# Shaping an antibody interface against Yarrowia YALI0D11125p

Target, YALI0D11125p from Yarrowia: MSFPTTPRINSGLLGDFYGKTVRIIGKVESQDGEIVNLDANGPVKVKSDGSDYVVGHFYEVVGKVEGSDQIVGLTATDFGENINPEQVKKLVGYCQKFPSVFGEA

Starting antibody Fv: VH: EVKLEESGGGLVQPGRSMKLSCVASGFKFEDALINWVRQSPEKGLEWIAQIVIFDDELETYYSDSVKGRFTISRDDSKSSVYLQMKNLRSEDMGIYYCTWWTDSSINWGQGTSVTVSS VL: DVVMTQTPLSLPVSLGDQASISCRSSQSLLLLLLFTYGHWYLQKPGQSPKLLIHRTSNLDSGVPDRFSGSGSGTDFTLKISRVEAEDLGVYFCSQAGIHSMTFGGGTKLELK

Modelled complex:
Amino acid sequence: MSFPTTPRINSGLLGDFYGKTVRIIGKVESQDGEIVNLDANGPVKVKSDGSDYVVGHFYEVVGKVEGSDQIVGLTATDFGENINPEQVKKLVGYCQKFPSVFGEA
Amino acid sequence: EVKLEESGGGLVQPGRSMKLSCVASGFKFEDALINWVRQSPEKGLEWIAQIVIFDDELETYYSDSVKGRFTISRDDSKSSVYLQMKNLRSEDMGIYYCTWWTDSSINWGQGTSVTVSS
Amino acid sequence: DVVMTQTPLSLPVSLGDQASISCRSSQSLLLLLLFTYGHWYLQKPGQSPKLLIHRTSNLDSGVPDRFSGSGSGTDFTLKISRVEAEDLGVYFCSQAGIHSMTFGGGTKLELK
């Protein structure tokens, strides 16, 4: 896929997207088996398919929202450690405010 | 209907100052993100500055080529955005456009010409 | 900083021809922290740029369906299936980040 067709959200928006496929950028805080704990301007649990995540790295996870704090991970991209979380927060906000430029949110 | 109108351009000597205005009508000004973009034959279209209210904070951003010399500002009561240009150089010459992003559209003005000549 | 490189610089056509204009970004727009899209503008002589295509492939209101856009990562293409006289002018690609915009150098679509 060359461009995302799914909205970019964070922890605070999960409740608005039940049953939908979303993109979440967050920092991996821990992994306990198949459950990956992300910080995406708040907690998000990712149920992975057995893939290992690197603690301290930022990932963009494409997943289906299945709870108020959980998604089922479909794919993930490792962005490493050099991500500014303030810029990620702004990106999510800009997706909401300016969808003609940044897509649907 | 949305309409954007730039003004304030003209002839200016190097080292002097000039203030451009961009006035909007036909939409809600407070929620727009506004950029200034200039166009010259040598550099084409070049982004200059941005002003936006995000999370109730007024934020401004500048390209490196104008940082410290240009100031973007807004006056919500007049539905206007301004570009104060100080210490103008010959490379600042061009047509200056305002562009406004809203929740539903991307809009450009007609442009105002700035000539920097001794 | 993202650099947008357009090719060709000049595209001579006859009316009714197909036209294709390419744009390449120096970094993948999918991998940038700001996750931006490519946009396309047409500028006719004496006019400001006018949006044709936003977010790679979405036609702006009122743009004829003979225009199309596509792209992936670093490579973006605008196509015109049958060039008409009103399509002549200079085409620009761009990307818009949260705090900046960058533009390609332009492609002049002109009659042979």
């Amino acid at each position: 896929m060359s461009f995302p067709t799914t909205p970019r959200i964070n922890s605070g928006l999960l409740g608005d997207f039940y049953g939908k496929t979303v993109r979440i950028i967050g920092k991996v805080e821990s992994q306990d088996g198949e459950i990956v704990n992300l910080d995406a301007n708040g907690p998000v649990k990712v149920k992975s398919d057995g893939s290992d995540y690197v603690v301290g790295h930022f990932y963009e996870v494409v997943g289906k929202v299945e709870g108020s704090d959980q998604i089922v991970g479909l794919t993930a991209t490792d962005f490493g450690e050099n991500i500014n979380p303030e810029q990620v927060k702004k990106l999510v906000g800009y997706c909401q405010k300016f969808p003609s430029v940044f897509g649907e949110a | 209907e949305v309409k954007l109108e730039e003004s304030g351009g003209g002839l200016v000597q190097p080292g002097r100052s000039m203030k451009l205005s961009c006035v909007a009508s036909g939409f809600k000004f407070e929620d727009a993100l506004i950029n200034w973009v200039r166009q010259s034959p040598e550099k084409g279209l070049e982004w200059i500055a941005q002003i936006v209210i995000f999370d109730d904070e007024l934020e401004t951003y500048y390209s490196d080529s104008v940082k410290g010399r240009f100031t973007i500002s807004r006056d919500d009561s007049k539905s206007s955005v301004y570009l104060q240009m100080k210490n103008l150089r010959s490379e600042d010459m061009g047509i200056y456009y305002c562009t406004w992003w809203t929740d539903s559209s991307i809009n450009w003005g007609q442009g105002t010409s700035v000539t920097v000549s001794s | 900083d993202v650099v947008m490189t357009q090719t060709p610089l000049s595209l001579p056509v006859s009316l009714g021809d197909q036209a294709s204009i390419s744009c390449r970004s120096s970094q993948s727009l999918l991998l940038l922290l700001l996750f931006t899209y490519g946009h396309w503008y047409l500028q006719k002589p004496g006019q400001s740029p006018k949006l044709l295509i936003h977010r790679t492939s979405n036609l702006d209101s009122g743009v004829p369906d003979r225009f199309s856009g596509s792209g992936s990562g670093t490579d973006f293409t605008l196509k015109i299936s049958r060039v008409e006289a009103e399509d002549l002018g200079v085409y620009f690609c761009s990307q818009a980040g949260i705090h900046s915009m960058t533009f390609g150098g332009g492609t002049k679509l002109e009659l042979k």

The site centred on a largely helical stretch of the target, offering positive charge at K89 and K90, hydrophobic surface at L91, Y94, F98, V101 and F102, and accessible backbone around S100.

Binder residues are marked HC (heavy chain) or LC (light chain), and unmarked residues belong to the target. Numbering is sequential along each chain. Every structure and binding effect described here was computed rather than measured. Each candidate was made from the parent sequence, meaning the best design up to that point.

## CDR-H1 and the light-chain loops

Predicted binding by the HC L33V/LC L33W variant resembled that of the parent sequence, which was kept. The shorter HC valine still touched F98 but no longer reached Y94, and the LC tryptophan lost leucine's contact with I83. Neither contact appeared essential.

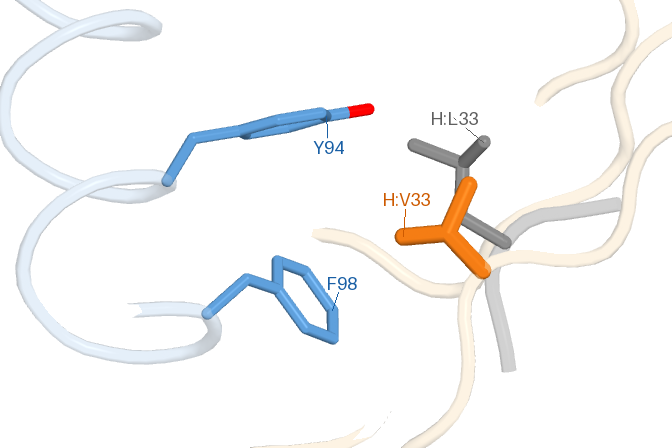
HC L33V beside Y94 and F98, with the old side chain gray, the new one orange and target residues blue. These views use one predicted model apiece and draw its polar contacts as dashes; the description keeps to bonds found in a majority of the models.

Carrying HC L33I/LC L31E/LC L34N, the binder was expected to attach about as firmly, and the substitutions were dropped. Isoleucine, an isomer of leucine, preserved the packing against Y94 and F98. LC E31 found no lasting partner, and LC N34 only grazed the target.

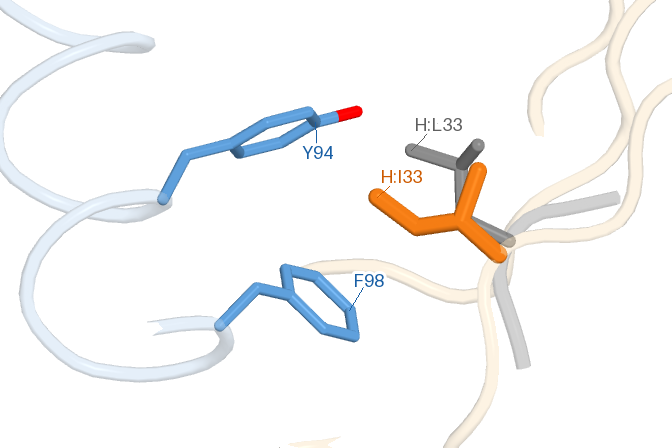
HC L33I beside Y94 and F98.

The model indicated that HC A32L/LC H99D strengthened the interface, and this candidate became the parent sequence. HC L32 made no persistent contact, while LC D99 gave up histidine's packing on K90 and merely brushed Q87. Negative charge near the target's lysines may have helped, as may a new backbone hydrogen bond from HC T102 to S100, but the substituted residues' contacts did not explain the gain.

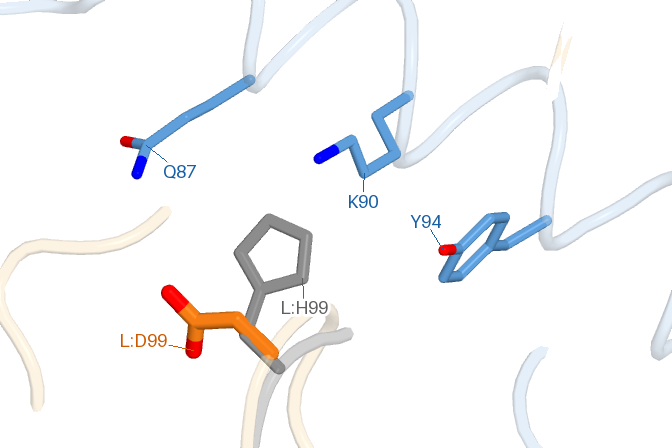
LC H99D with Q87, K90 and Y94.

## The light chain around V101 and F102

Computed binding by the LC Y37W/R55G/A96G variant was similar to that of the parent sequence, which stayed. Tryptophan kept tyrosine's contacts with F102 and G103 and added L91, while LC G96 remained marginal. Removing the arginine cost hydrogen bonds to the backbone of P99, S100 and E104. The binder shifted, however, and a new salt bridge between LC D99 and K90 may have compensated.

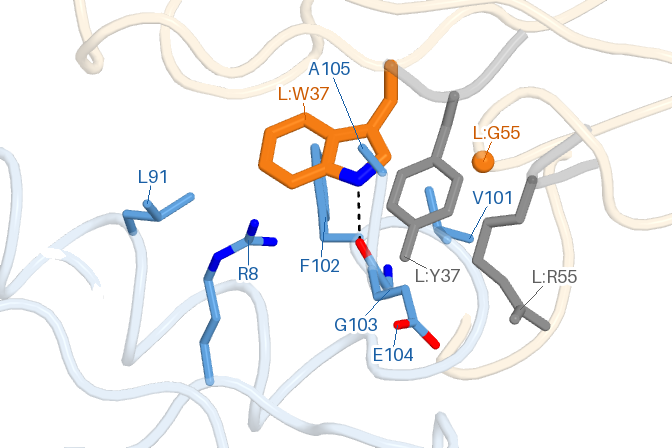
LC Y37W/R55G near L91, V101, F102, G103 and E104.

With LC H39G/A96L, the binder was predicted to hold about equally well, so neither substitution was retained. Glycine lost histidine's packing on V101, and the larger leucine still only skimmed V101 and F102. In the shifted pose, LC L33 settled against I25 and F79, perhaps offsetting the loss.

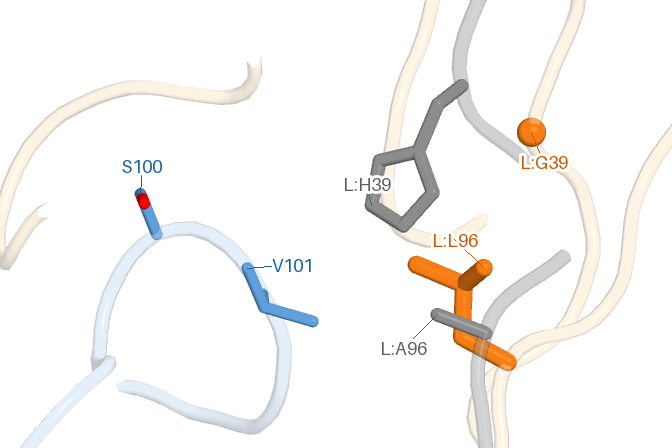
LC H39G/A96L near S100 and V101.

## The K89–Y94 helix and its flanks

In the model, HC E59Q/LC I98K weakened the interface, and the candidate was discarded. Neutral glutamine lost the salt bridge to K90. Lysine placed a positive charge beside that same residue and, of isoleucine's packing partners, kept only Y94. The pose shifted as well. Both substitutions plausibly spoiled the charge match at K90, though their effects could not be separated.

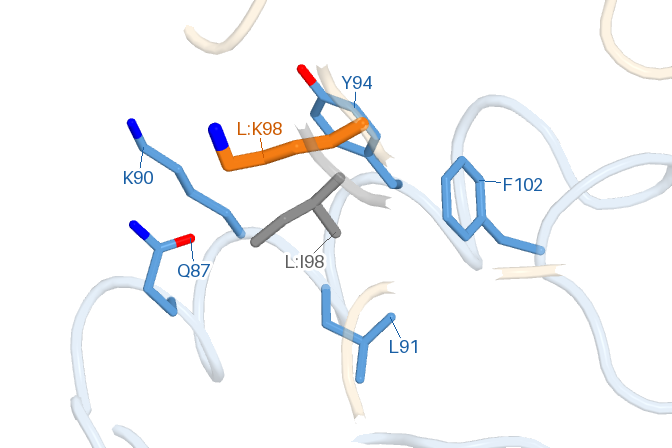
LC I98K among Q87, K90, L91, Y94 and F102.

Predicted binding by the HC S105G/LC F35G variant roughly matched that of the parent sequence, which was retained. The glycines gave up a backbone hydrogen bond to S100 and packing on R8, respectively. Neighbouring residues may have filled in, as LC L29 met I83 and LC L33 engaged R8 and I25.

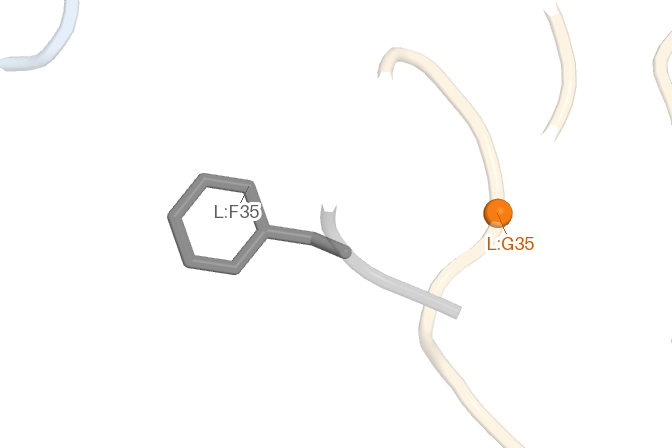
LC F35G, with the old binder laid onto the new pose and no target residue close enough to draw.

Bearing HC F54L/S105V, the binder was expected to attach less firmly, and the pair was rejected. The phenylalanine ring had covered K90, G93 and Y94, whereas leucine reached only Y94. Glycine leaves a flat patch on a helix, so a ring may have suited G93 better. Valine also lost serine's backbone hydrogen bond to S100, but glycine had done so without an overall penalty, casting more suspicion on HC F54L.

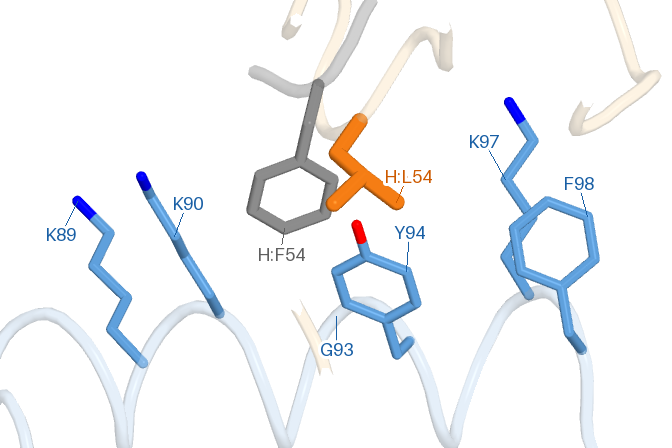
HC F54L facing K90, G93 and Y94.

Modelling suggested that HC D55E/LC L33I/LC I98V strengthened the interface, and all three entered the parent sequence. Glutamate preserved the salt bridge to K89. LC I33 nestled against I25 and F79, where the parent's leucine had no stable contact, and LC V98 exchanged F102 for L91. Extra hydrophobic burial was a plausible cause, but no substitution was tested alone.

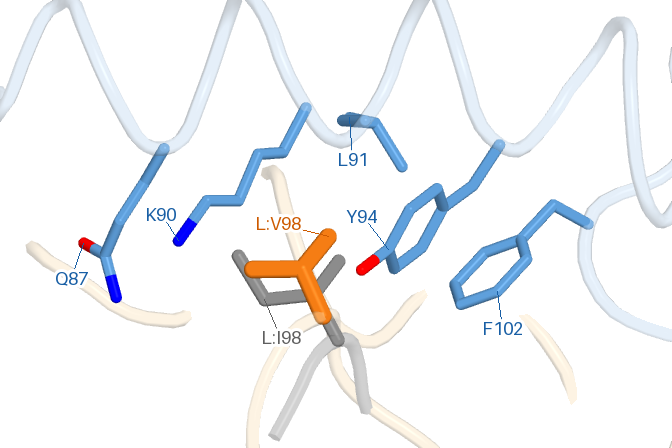
LC I98V among Q87, K90, L91, Y94 and F102.

Computed binding by the HC E59L/LC L29F variant stayed close to that of the parent sequence, and neither substitution was adopted. Leucine replaced the K90 salt bridge with packing, which lysine's long hydrocarbon stem permits. LC F29 lost a faint contact with F79. The salt bridge thus seemed replaceable.

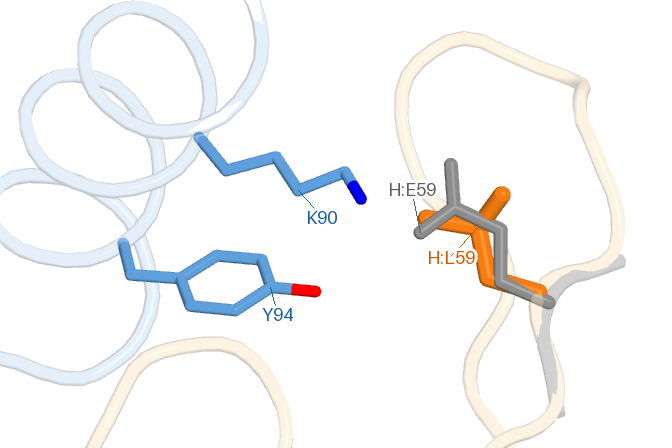
HC E59L beside K90 and Y94.

## The surface from Y94 to G103 and its neighbours

Carrying HC W101F/D103K, the binder was predicted to attach more firmly, and it became the parent sequence. The smaller ring retained tryptophan's contacts with F98, V101 and F102. Where aspartate had scarcely met the target, lysine lay against P99 and formed backbone hydrogen bonds with S100. This suggested a closer fit of CDR-H3 rather than a new charge pair, although either substitution could have been responsible.

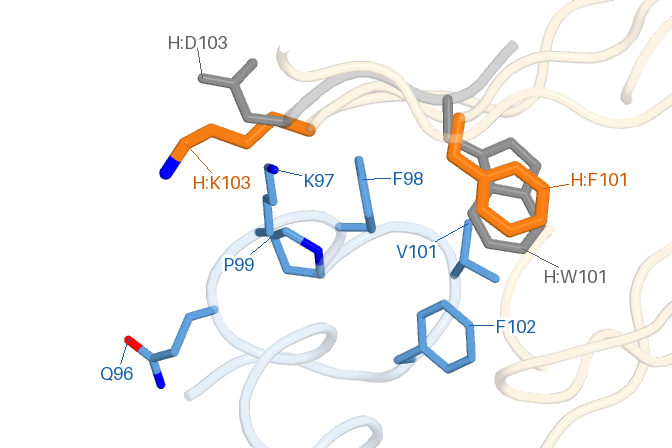
HC W101F/D103K with F98, P99, V101 and F102.

According to the model, HC V52I/LC G97V weakened the interface, and the candidate was set aside. Isoleucine gained packing on Y94 and F98, while valine, like glycine, only grazed F102. Elsewhere, HC F54 traded K89 for G93, and LC T36 lost its hydrogen bond to R8. Added bulk may have disturbed the loops, but the contacts gave no clear explanation.

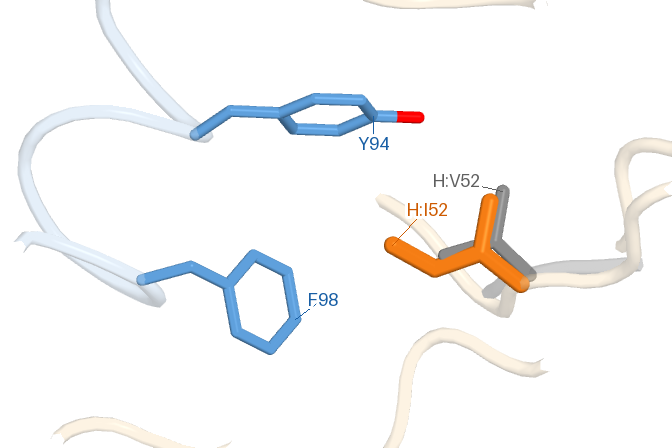
HC V52I beside Y94 and F98.

Predicted binding by the HC L33A/LC R55P variant trailed that of the parent sequence, which stood. Alanine no longer reached Y94. Proline lost arginine's hydrogen bond to the P99 backbone and its close packing on S100, V101 and G103. Similar losses had been tolerated with HC L33V and LC R55G, so alanine's still smaller size or proline's rigid backbone may have mattered.

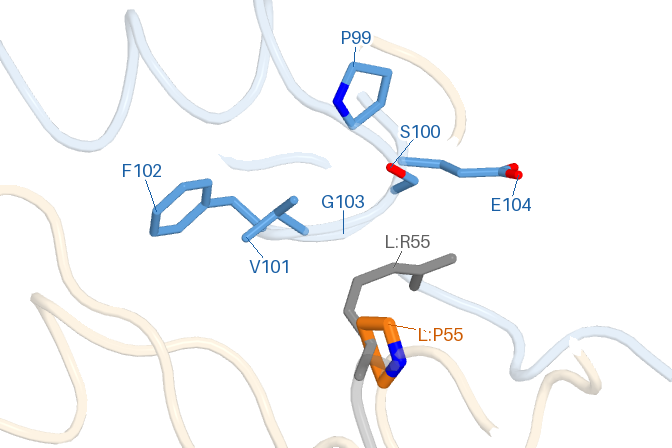
LC R55P along P99, S100, V101 and G103.

With HC L33N/F54Y, the binder was expected to hold less firmly, and both substitutions were dropped. Asparagine kept F98 but lost Y94. Tyrosine still rested on K90 and Y94, with a hydrogen bond to the K89 backbone replacing packing there. Burying polar groups in this aromatic patch may have cost more than that bond repaid.

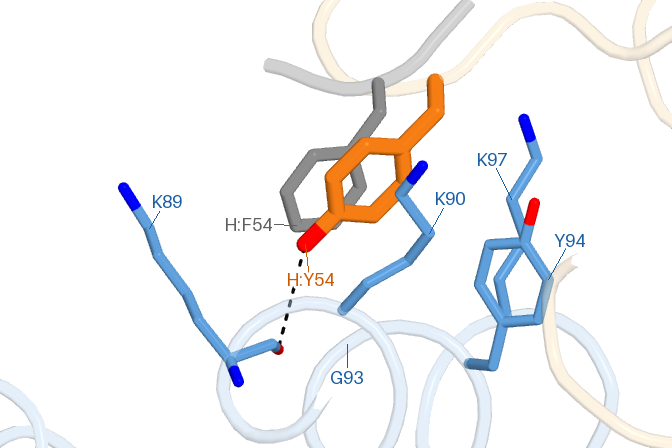
HC F54Y facing K89, K90, G93 and Y94.

The model indicated that HC K103H/LC Y37H/LC D99L weakened the interface, leaving the parent sequence in place. HC H103 kept P99 but only part of the hydrogen bonding to S100. LC H37 left F102 for E104 and A105, and LC L99 replaced a hydrogen bond to Q87 with packing. Any of these could have contributed.

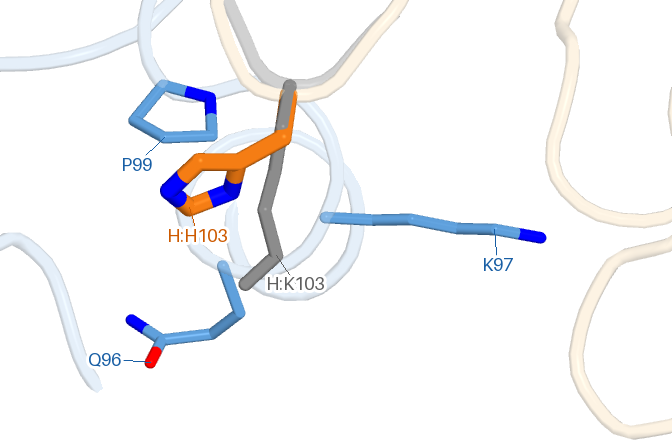
HC K103H near Q96, K97 and P99.

## The whole interface

The best design combined HC A32L/D55E/W101F/D103K with LC L33I/I98V/H99D. Its predicted binding was far better than the starting antibody's, and its interface was modelled with confidence.

Final sequence: VH: EVKLEESGGGLVQPGRSMKLSCVASGFKFEDLLINWVRQSPEKGLEWIAQIVIFEDELETYYSDSVKGRFTISRDDSKSSVYLQMKNLRSEDMGIYYCTWFTKSSINWGQGTSVTVSS VL: DVVMTQTPLSLPVSLGDQASISCRSSQSLLLLILFTYGHWYLQKPGQSPKLLIHRTSNLDSGVPDRFSGSGSGTDFTLKISRVEAEDLGVYFCSQAGVDSMTFGGGTKLELK

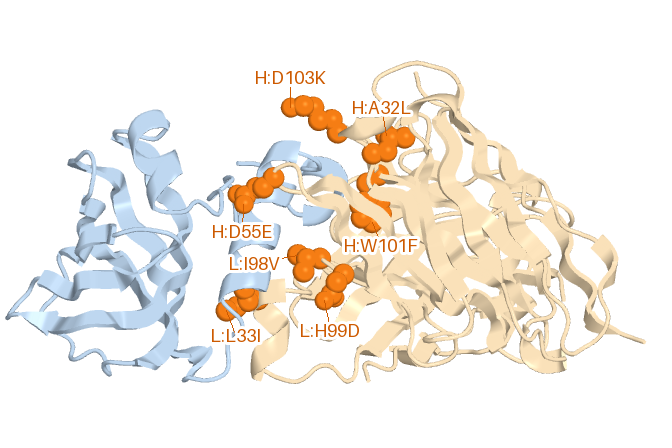
The final complex, with the target pale blue, the binder pale orange and side chains that differ from the start as orange spheres.

The predictions favored a hydrophobic core: phenylalanine at HC 54 against K90 and Y94, an aromatic ring at HC 101 against F98, V101 and F102, and branched aliphatic side chains at HC 33 and LC 98 near Y94. Isoleucine at LC 33 extended this packing to I25 and F79.

Around the core, they favored acidic residues at HC 55 for K89 and LC 99 for Q87, and glutamate or leucine at HC 59 for K90. Lysine at HC 103 and arginine at LC 55 supplied hydrogen bonds around P99 and S100, with a large aromatic at LC 37 covering F102.

Candidates predicted to bind less well put positive charge beside K90, removed the HC 54 ring, added polarity to the core, enlarged HC 52 and LC 97, or placed proline at LC 55. Each of these changes came with others, so the cautions apply most securely to the combinations tried.